The binder covers a patch of helices and loops on a STAS/SEC14 domain-containing protein from Sphingobium. This surface offers exposed backbone, a cluster of nonpolar side chains and several charged groups.

Target sequence: MLLAEVRVAYDSDAAIVRCSLKGLLTPEVVEKYERSLQQEVALARQKSPRVRMLFDSGEGLVQPAEIVKRLREVGDRVRRPGDRLAVVAGSALLKMQAERTTDAQNDEQVFRSVADAEAWLKS

The binder is an antibody Fv, with these starting heavy and light variable domains: VH: EVQLQQSGPELVQPGASVKISCKTSGYDFEYYEMHWVKQSHGKSLEWIGGIIPQNDFTSYKQSFKDKATLTVDKSSSTAYMELNSLTSEDSAVYYCATNRFDYWGQGTLVTVSA VL: DILLTQSPAILSVSPGERVSFSCRASQSVNDDLHWFQQRINGSPRLLIEYADNLASGIPSRFSGSGSGTDFTLTINSVESEDIADYYCQQDYSDTITFGSGTKLEIK

Predicted complex (target, then binder):
């Protein structure tokens, strides 16, 4: 069984809130993630009203559908108009799946690499 | 120990269909992608498509969209690929592989008779 | 589709020699380039993932390098069991592609 882990940190040098996950998440871990994300986004908003977020979904492990729904709900509660979210998918297939649910009008985009995601966030 | 065991060789007539199975063990089937790869004799590997067993999301290489159909049976941890309207150009070895291609089945030889 | 061009098609070396395999992508794949070994009558075997990470159970004589468009697989001292075809593969784009392959022969 993979150990579940989510890390959230505001990178002040890059001005990006970085999120990463590992393993199969549980509702309890998602709740901890939301609390940490709220804290780090609050720090980011002290520097800019528009927040840049990078969510690295890790290796190509497929999260349960209920967890995906919970993660989406967390994002909806935290984001504001003008924020940007870059999602890094762990595989090409996961990227294509995620793109079917993303809305480019909400400044959200899916990438295969952190480097591409960062470039987009900074553009 | 992760294992991917494919169904045995197929000798089929042109125009027929074939369904190849890939039975898995040793990992959580529904949380990892399954991919299918074609290798014609003396040629390189060609990706056919992939499937996410949890929700049946599929993606295919364009040239295979009308040729291959990927499905899974989560209760038996088995992936399937069906090839339709077979021609001699479909004669090849077909592999199943996990999402990072770190585990491969043994291959299934499909021979389409003239 | 991203074309992966492998060169040369055939490498012929003596046991103990250092050998390098080349893979060039038609556009950048960042580090989403992976290497496979296929012995005669065998299934492909993952050697290197993400350009330079040695896969589990693979001997340390194998290594990978590169990023973007130019990638290299190296065997620092070839052994007889290394007789095989070698393929690069990218999964950066929506269509996964493999290179044309390089056959390694031992003199």

Numbering is sequential along each chain. Binder residues are always marked heavy or light, and unmarked residues belong to the target. Each mutant is built on the template, the best design so far. All structures and binding outcomes here are computed rather than measured.

## Heavy G50R and F57L

Heavy Gly50 only grazes Leu93, while heavy Phe57 rests against Leu93, Met96, Gln97 and Arg100. Together, heavy G50R and F57L greatly weaken predicted binding, and the template stays.

The mutant cannot be placed reliably on the target. Arginine may crowd the space glycine leaves, and leucine may cover less surface than phenylalanine, but their effects are not separated.

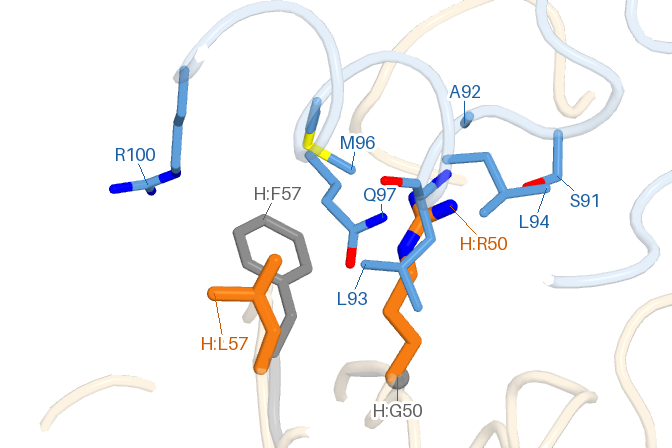
Heavy G50R and F57L are laid onto the template's pose near Leu93, Met96, Gln97 and Arg100, with old side chains gray, new ones orange and target residues blue. Here and below, any dashes link polar atoms that lie close in one sampled model; only those that persist from model to model count as bonds in the text.

## Heavy Y32N and light Y92R

Heavy Tyr32 lies against Leu61, and light Tyr92 contacts Arg112 and hydrogen-bonds to Asp116. Heavy Y32N with light Y92R is expected to make a looser binder, so neither is kept.

Heavy Asn32 has no stable contact. Light Arg92 forms a salt bridge with Asp116 but gives up the packing against Arg112. Hydrogen bonds from heavy Gln54 and light Asn30 also disappear, and the new ion pair apparently cannot repay these losses.

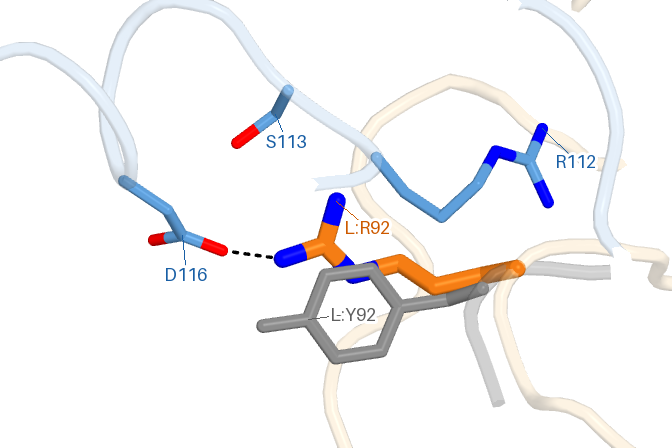
Light Y92R is shown with Arg112, Ser113 and Asp116.

## Heavy Y32R

Heavy Y32R replaces the ring against Leu61 with a flexible, positive side chain. The mutant is predicted to bind more strongly and becomes the template.

Heavy Arg32 merely brushes Leu61 and Val62, so its own contacts do not explain the gain. The benefit may be indirect: heavy Tyr31 adds packing with Val62 and Gln63, and light Asp91 gains a hydrogen bond to the Ala92 backbone.

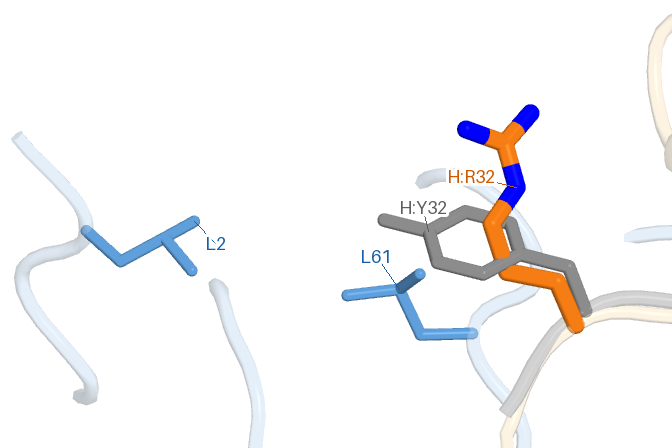
Heavy Y32R is shown with Leu2 and Leu61.

## Heavy Q54L and light D32N

Heavy Gln54 contacts Val62 and Pro64 and hydrogen-bonds to the backbone of Gln63 and Ala65. Light Asp32 forms a salt bridge with Arg112. Heavy Q54L with light D32N neither helps nor hurts computed binding appreciably, and the template stays.

Heavy Leu54 retains only Val62, and light Asn32 scarcely reaches Arg112. New contacts may compensate, as heavy Asn99 bonds to the Gly60 backbone and light Tyr92 settles against Asp116.

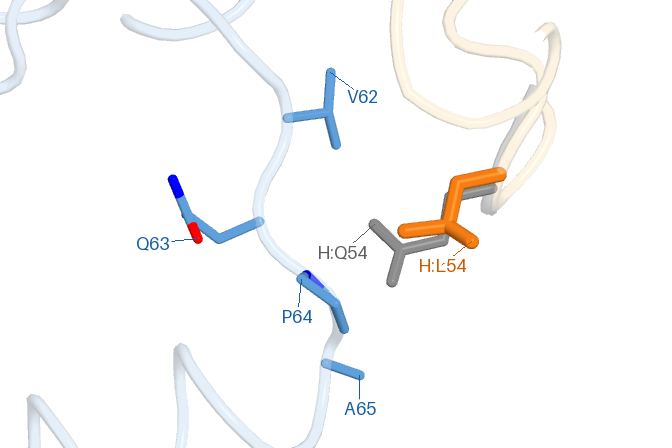
Heavy Q54L is shown with Val62, Gln63, Pro64 and Ala65.

## Light Y92H

Light Y92H puts a smaller ring where tyrosine meets Arg112 and hydrogen-bonds to Asp116. Introduced into the template, it compromises predicted affinity and is dropped.

Light His92 makes only glancing contact with either residue. Tyrosine probably suits this site because it combines a broad ring with a far-reaching hydroxyl, which neither histidine nor arginine does.

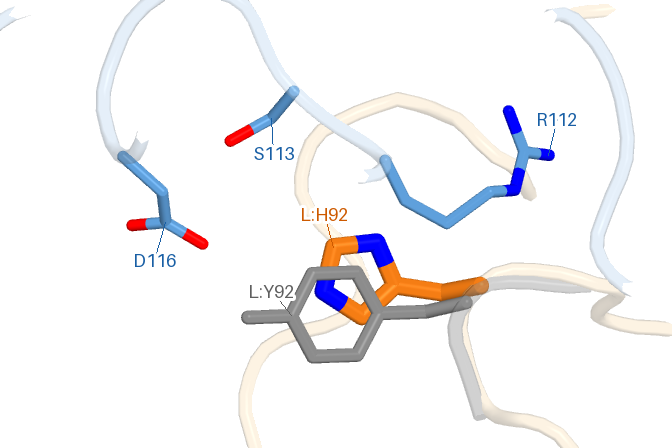
Light Y92H is shown with Arg112, Ser113 and Asp116.

## Heavy Y31N and light N30S

Heavy Tyr31 touches Leu24, Val62, Gln63 and Pro64, and its backbone pairs with that of Val62. Light Asn30 hydrogen-bonds to Ser113. Heavy Y31N with light N30S is computed to be affinity-enhancing, and both enter the template.

Heavy Asn31 keeps Leu24 and the backbone pairing, and adds a side-chain hydrogen bond to the Val62 backbone. Light Ser30 skims Ser113 and Ala115, while heavy Asn99 gains a bond to the Gly60 backbone. Satisfying exposed backbone may outweigh the lost packing, though neither mutation can be credited alone.

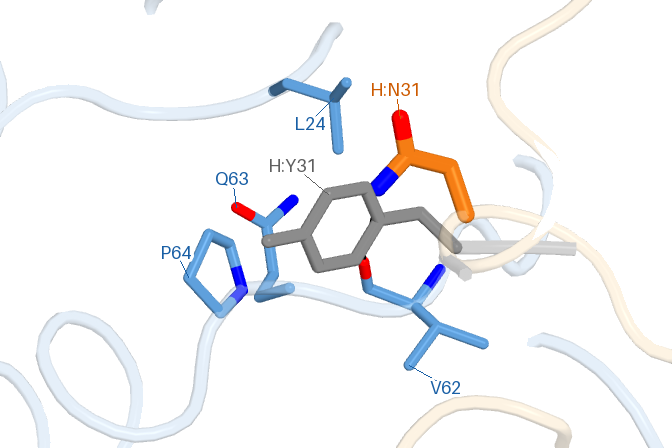
Heavy Y31N is shown with Leu24, Val62, Gln63 and Pro64.

## Heavy G50I

Heavy G50I installs a branched side chain where glycine just reaches Leu93. It sharply weakens predicted binding and is discarded.

No dependable pose emerges. Since isoleucine alone has this effect, and the arginine-bearing mutant fares similarly, heavy position 50 probably lacks room for bulk or needs glycine's backbone freedom.

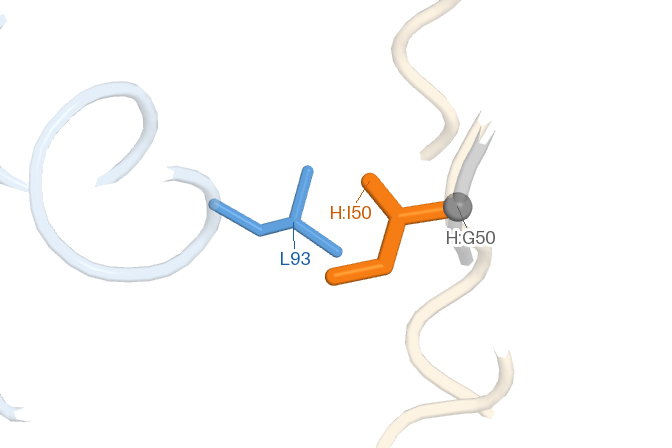
Heavy G50I is laid onto the template's pose beside Leu93.

## Heavy N55D and light D32T

Heavy Asn55 hydrogen-bonds to Gln97, and light Asp32 pairs with the charge of Arg112. Heavy N55D with light D32T is expected to make a tighter binder, and this mutant becomes the template.

Heavy Asp55 keeps the bond to Gln97. Light Thr32 trades the salt bridge for packing against Arg112, joined by light Tyr50, and light Asp94 recovers a salt bridge with Lys95 seen in the starting design. Because light Asp91 already offers Arg112 a countercharge, close packing may serve better than another carboxylate. The gain could, however, come from either mutation.

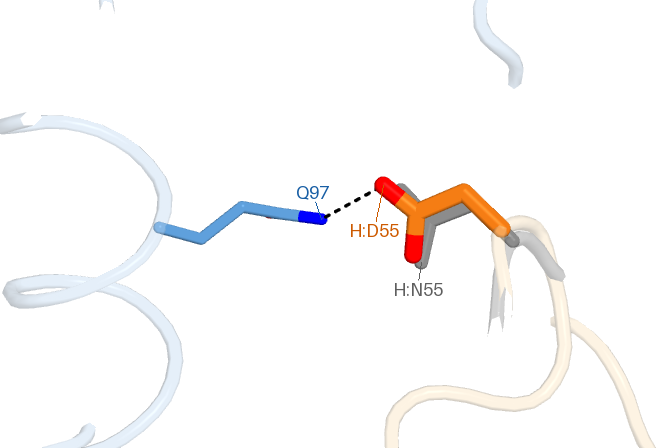
Heavy N55D is shown with Gln97.

## Heavy E30R and E33I

Heavy Glu30 grazes Val62, whereas heavy Glu33 hydrogen-bonds to Ser91 and lies against Leu93. With heavy E30R and E33I, the mutant is predicted to bind less strongly than the template and is set aside.

Heavy Arg30 remains peripheral. Heavy Ile33 contacts Leu93 and Leu94 but cannot bond to Ser91, and heavy His35 loses its contact with Leu93. The missing hydrogen bond is a plausible cause, although the charge reversal may contribute.

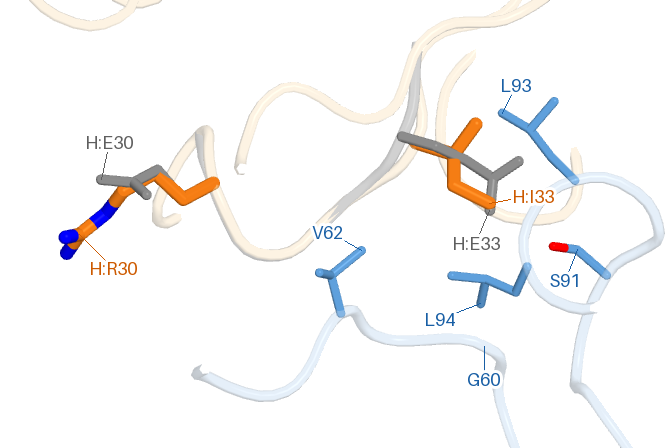
Heavy E30R and E33I are shown with Val62, Ser91, Leu93 and Leu94.

## Heavy E30L

Heavy E30L changes only the glutamate that grazes Val62. It leaves modelled binding about the same and is not adopted.

Heavy Leu30 is just as loosely engaged. This tolerance points toward heavy E33I as the costlier mutation in the preceding mutant, although leucine does not test a positive charge.

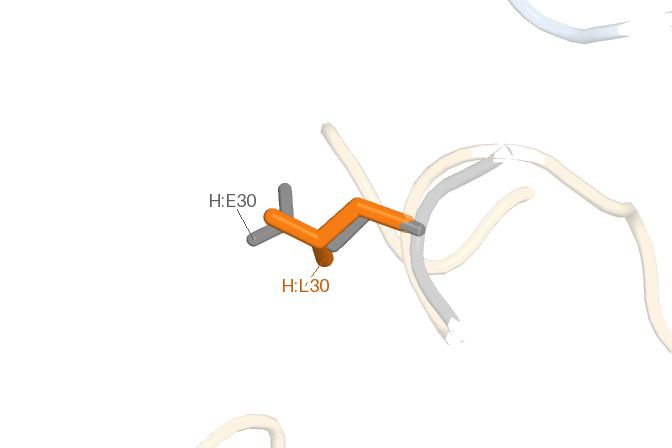
Heavy E30L is shown with no target residue near enough to draw.

## Heavy E33T and light D94E

Heavy Glu33 engages Ser91 and Leu93. Light Asp94 forms a salt bridge with Lys95 and touches Met96, close to the like charge of Glu99. Introduced together, heavy E33T and light D94E severely compromise predicted affinity, and the template stays.

The pose is too uncertain to assign contacts. Threonine may fall short of Ser91, and the longer light Glu94 may press its charge toward Glu99, but both ideas are conjecture.

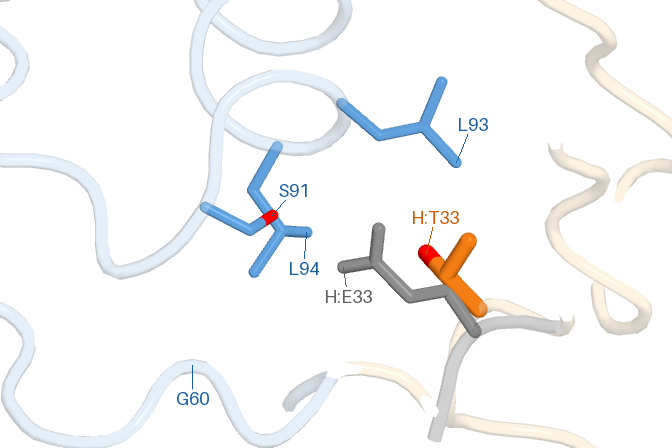
Heavy E33T is laid onto the template's pose near Gly60, Ser91, Leu93 and Leu94.

## Heavy N31Y and light T32D

Heavy Asn31 contacts Leu24 and the Val62 backbone, and light Thr32 leans on Arg112. Heavy N31Y and light T32D restore the starting residues. The pair is computed to be affinity-reducing and is not kept.

The broad tyrosine packing and the Arg112 salt bridge return, but the extra bond to Val62 goes, and heavy Gln54 releases Pro64 and Ala65. This supports asparagine and threonine as a pair without showing which matters more.

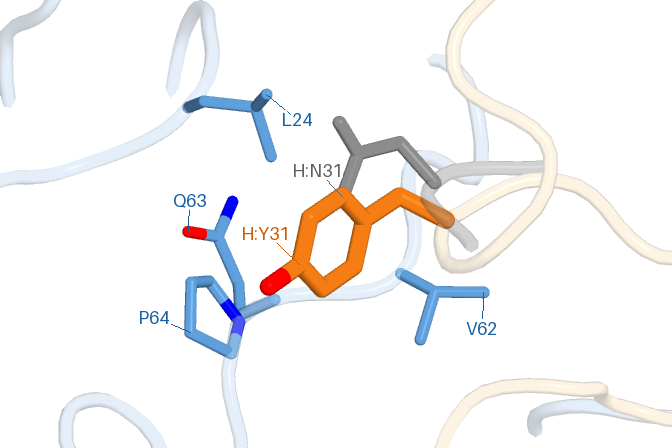
Heavy N31Y is shown with Leu24, Val62, Gln63 and Pro64.

## Heavy Q54V and light Y50G

Heavy Gln54 holds the stretch from Val62 to Ala65. Light Tyr50 hydrogen-bonds to the Gly90 backbone and to Arg112, against which it also rests. Heavy Q54V with light Y50G weakens predicted binding, so the template stays.

Heavy Val54 hardly reaches Val62, and light Gly50 makes no lasting contact. Since an earlier mutant tolerates losing heavy Gln54, removal of the tyrosine may be the larger cost, though valine need not behave like leucine.

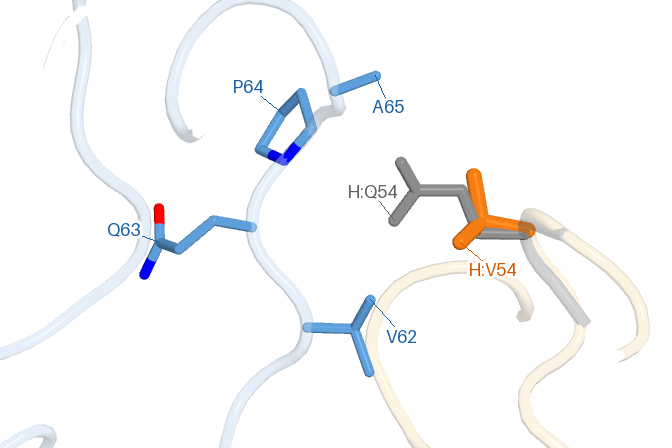
Heavy Q54V is shown with Val62, Gln63, Pro64 and Ala65.

## Heavy E33D and I52L

Heavy Glu33 meets Ser91 and Leu93, and heavy Ile52 sits among Val62, Leu93 and Gln97. Heavy E33D with I52L is expected to make a looser binder, and neither is retained.

Heavy Asp33 keeps both partners, while heavy Leu52 exchanges Val62 for Leu94. Heavy His35 and heavy Gln54 also lose contacts, suggesting that side-chain length and branching matter here even when chemistry is conserved.

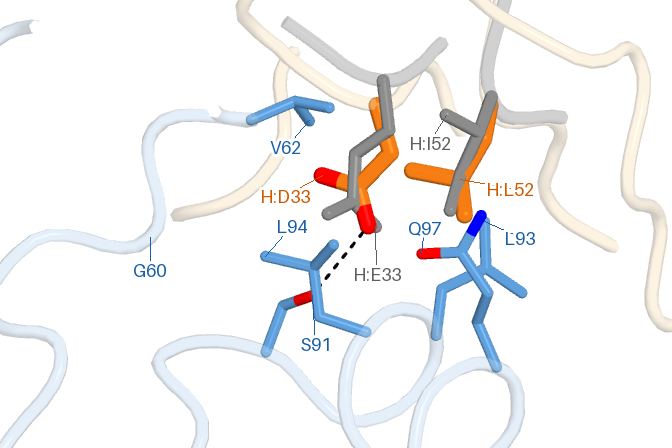
Heavy E33D and I52L are shown with Val62, Ser91, Leu93, Leu94 and Gln97.

## What the target asks of a binder

The best design carries heavy Y31N, Y32R and N55D with light N30S and D32T. It is predicted to bind far better than the starting design, through a confidently modelled interface.

Final sequences: VH: EVQLQQSGPELVQPGASVKISCKTSGYDFENREMHWVKQSHGKSLEWIGGIIPQDDFTSYKQSFKDKATLTVDKSSSTAYMELNSLTSEDSAVYYCATNRFDYWGQGTLVTVSA VL: DILLTQSPAILSVSPGERVSFSCRASQSVSDTLHWFQQRINGSPRLLIEYADNLASGIPSRFSGSGSGTDFTLTINSVESEDIADYYCQQDYSDTITFGSGTKLEIK

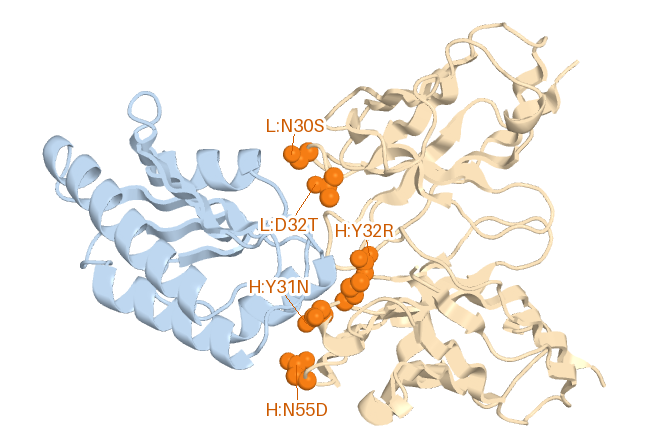
The final complex shows the target in pale blue, the binder in pale orange and side chains changed from the start as orange spheres.

Along the target's Gly60 to Ala65 stretch, the predictions favor amides that hydrogen-bond to backbone: heavy Asn31, heavy Asn99 and the more replaceable heavy Gln54. Arginine is preferred to tyrosine at heavy 32, perhaps indirectly. Around Leu93, Met96 and Gln97, the favored design uses nonpolar packing from heavy Ile52 and heavy Phe57, flanked by heavy Glu33 bonding to Ser91 and heavy Asp55 to Gln97.

At Arg112, the predictions favor a countercharge from light Asp91 amid packing from light Thr32, light Tyr50 and light Tyr92, the last also bonding to Asp116. Light Asp94 supplies the charge for Lys95.

The clearest changes to avoid are bulk at heavy Gly50 and loss of light Tyr92. Replacing heavy Glu33 or light Tyr50 also looks unfavorable, though that evidence comes only from paired mutations.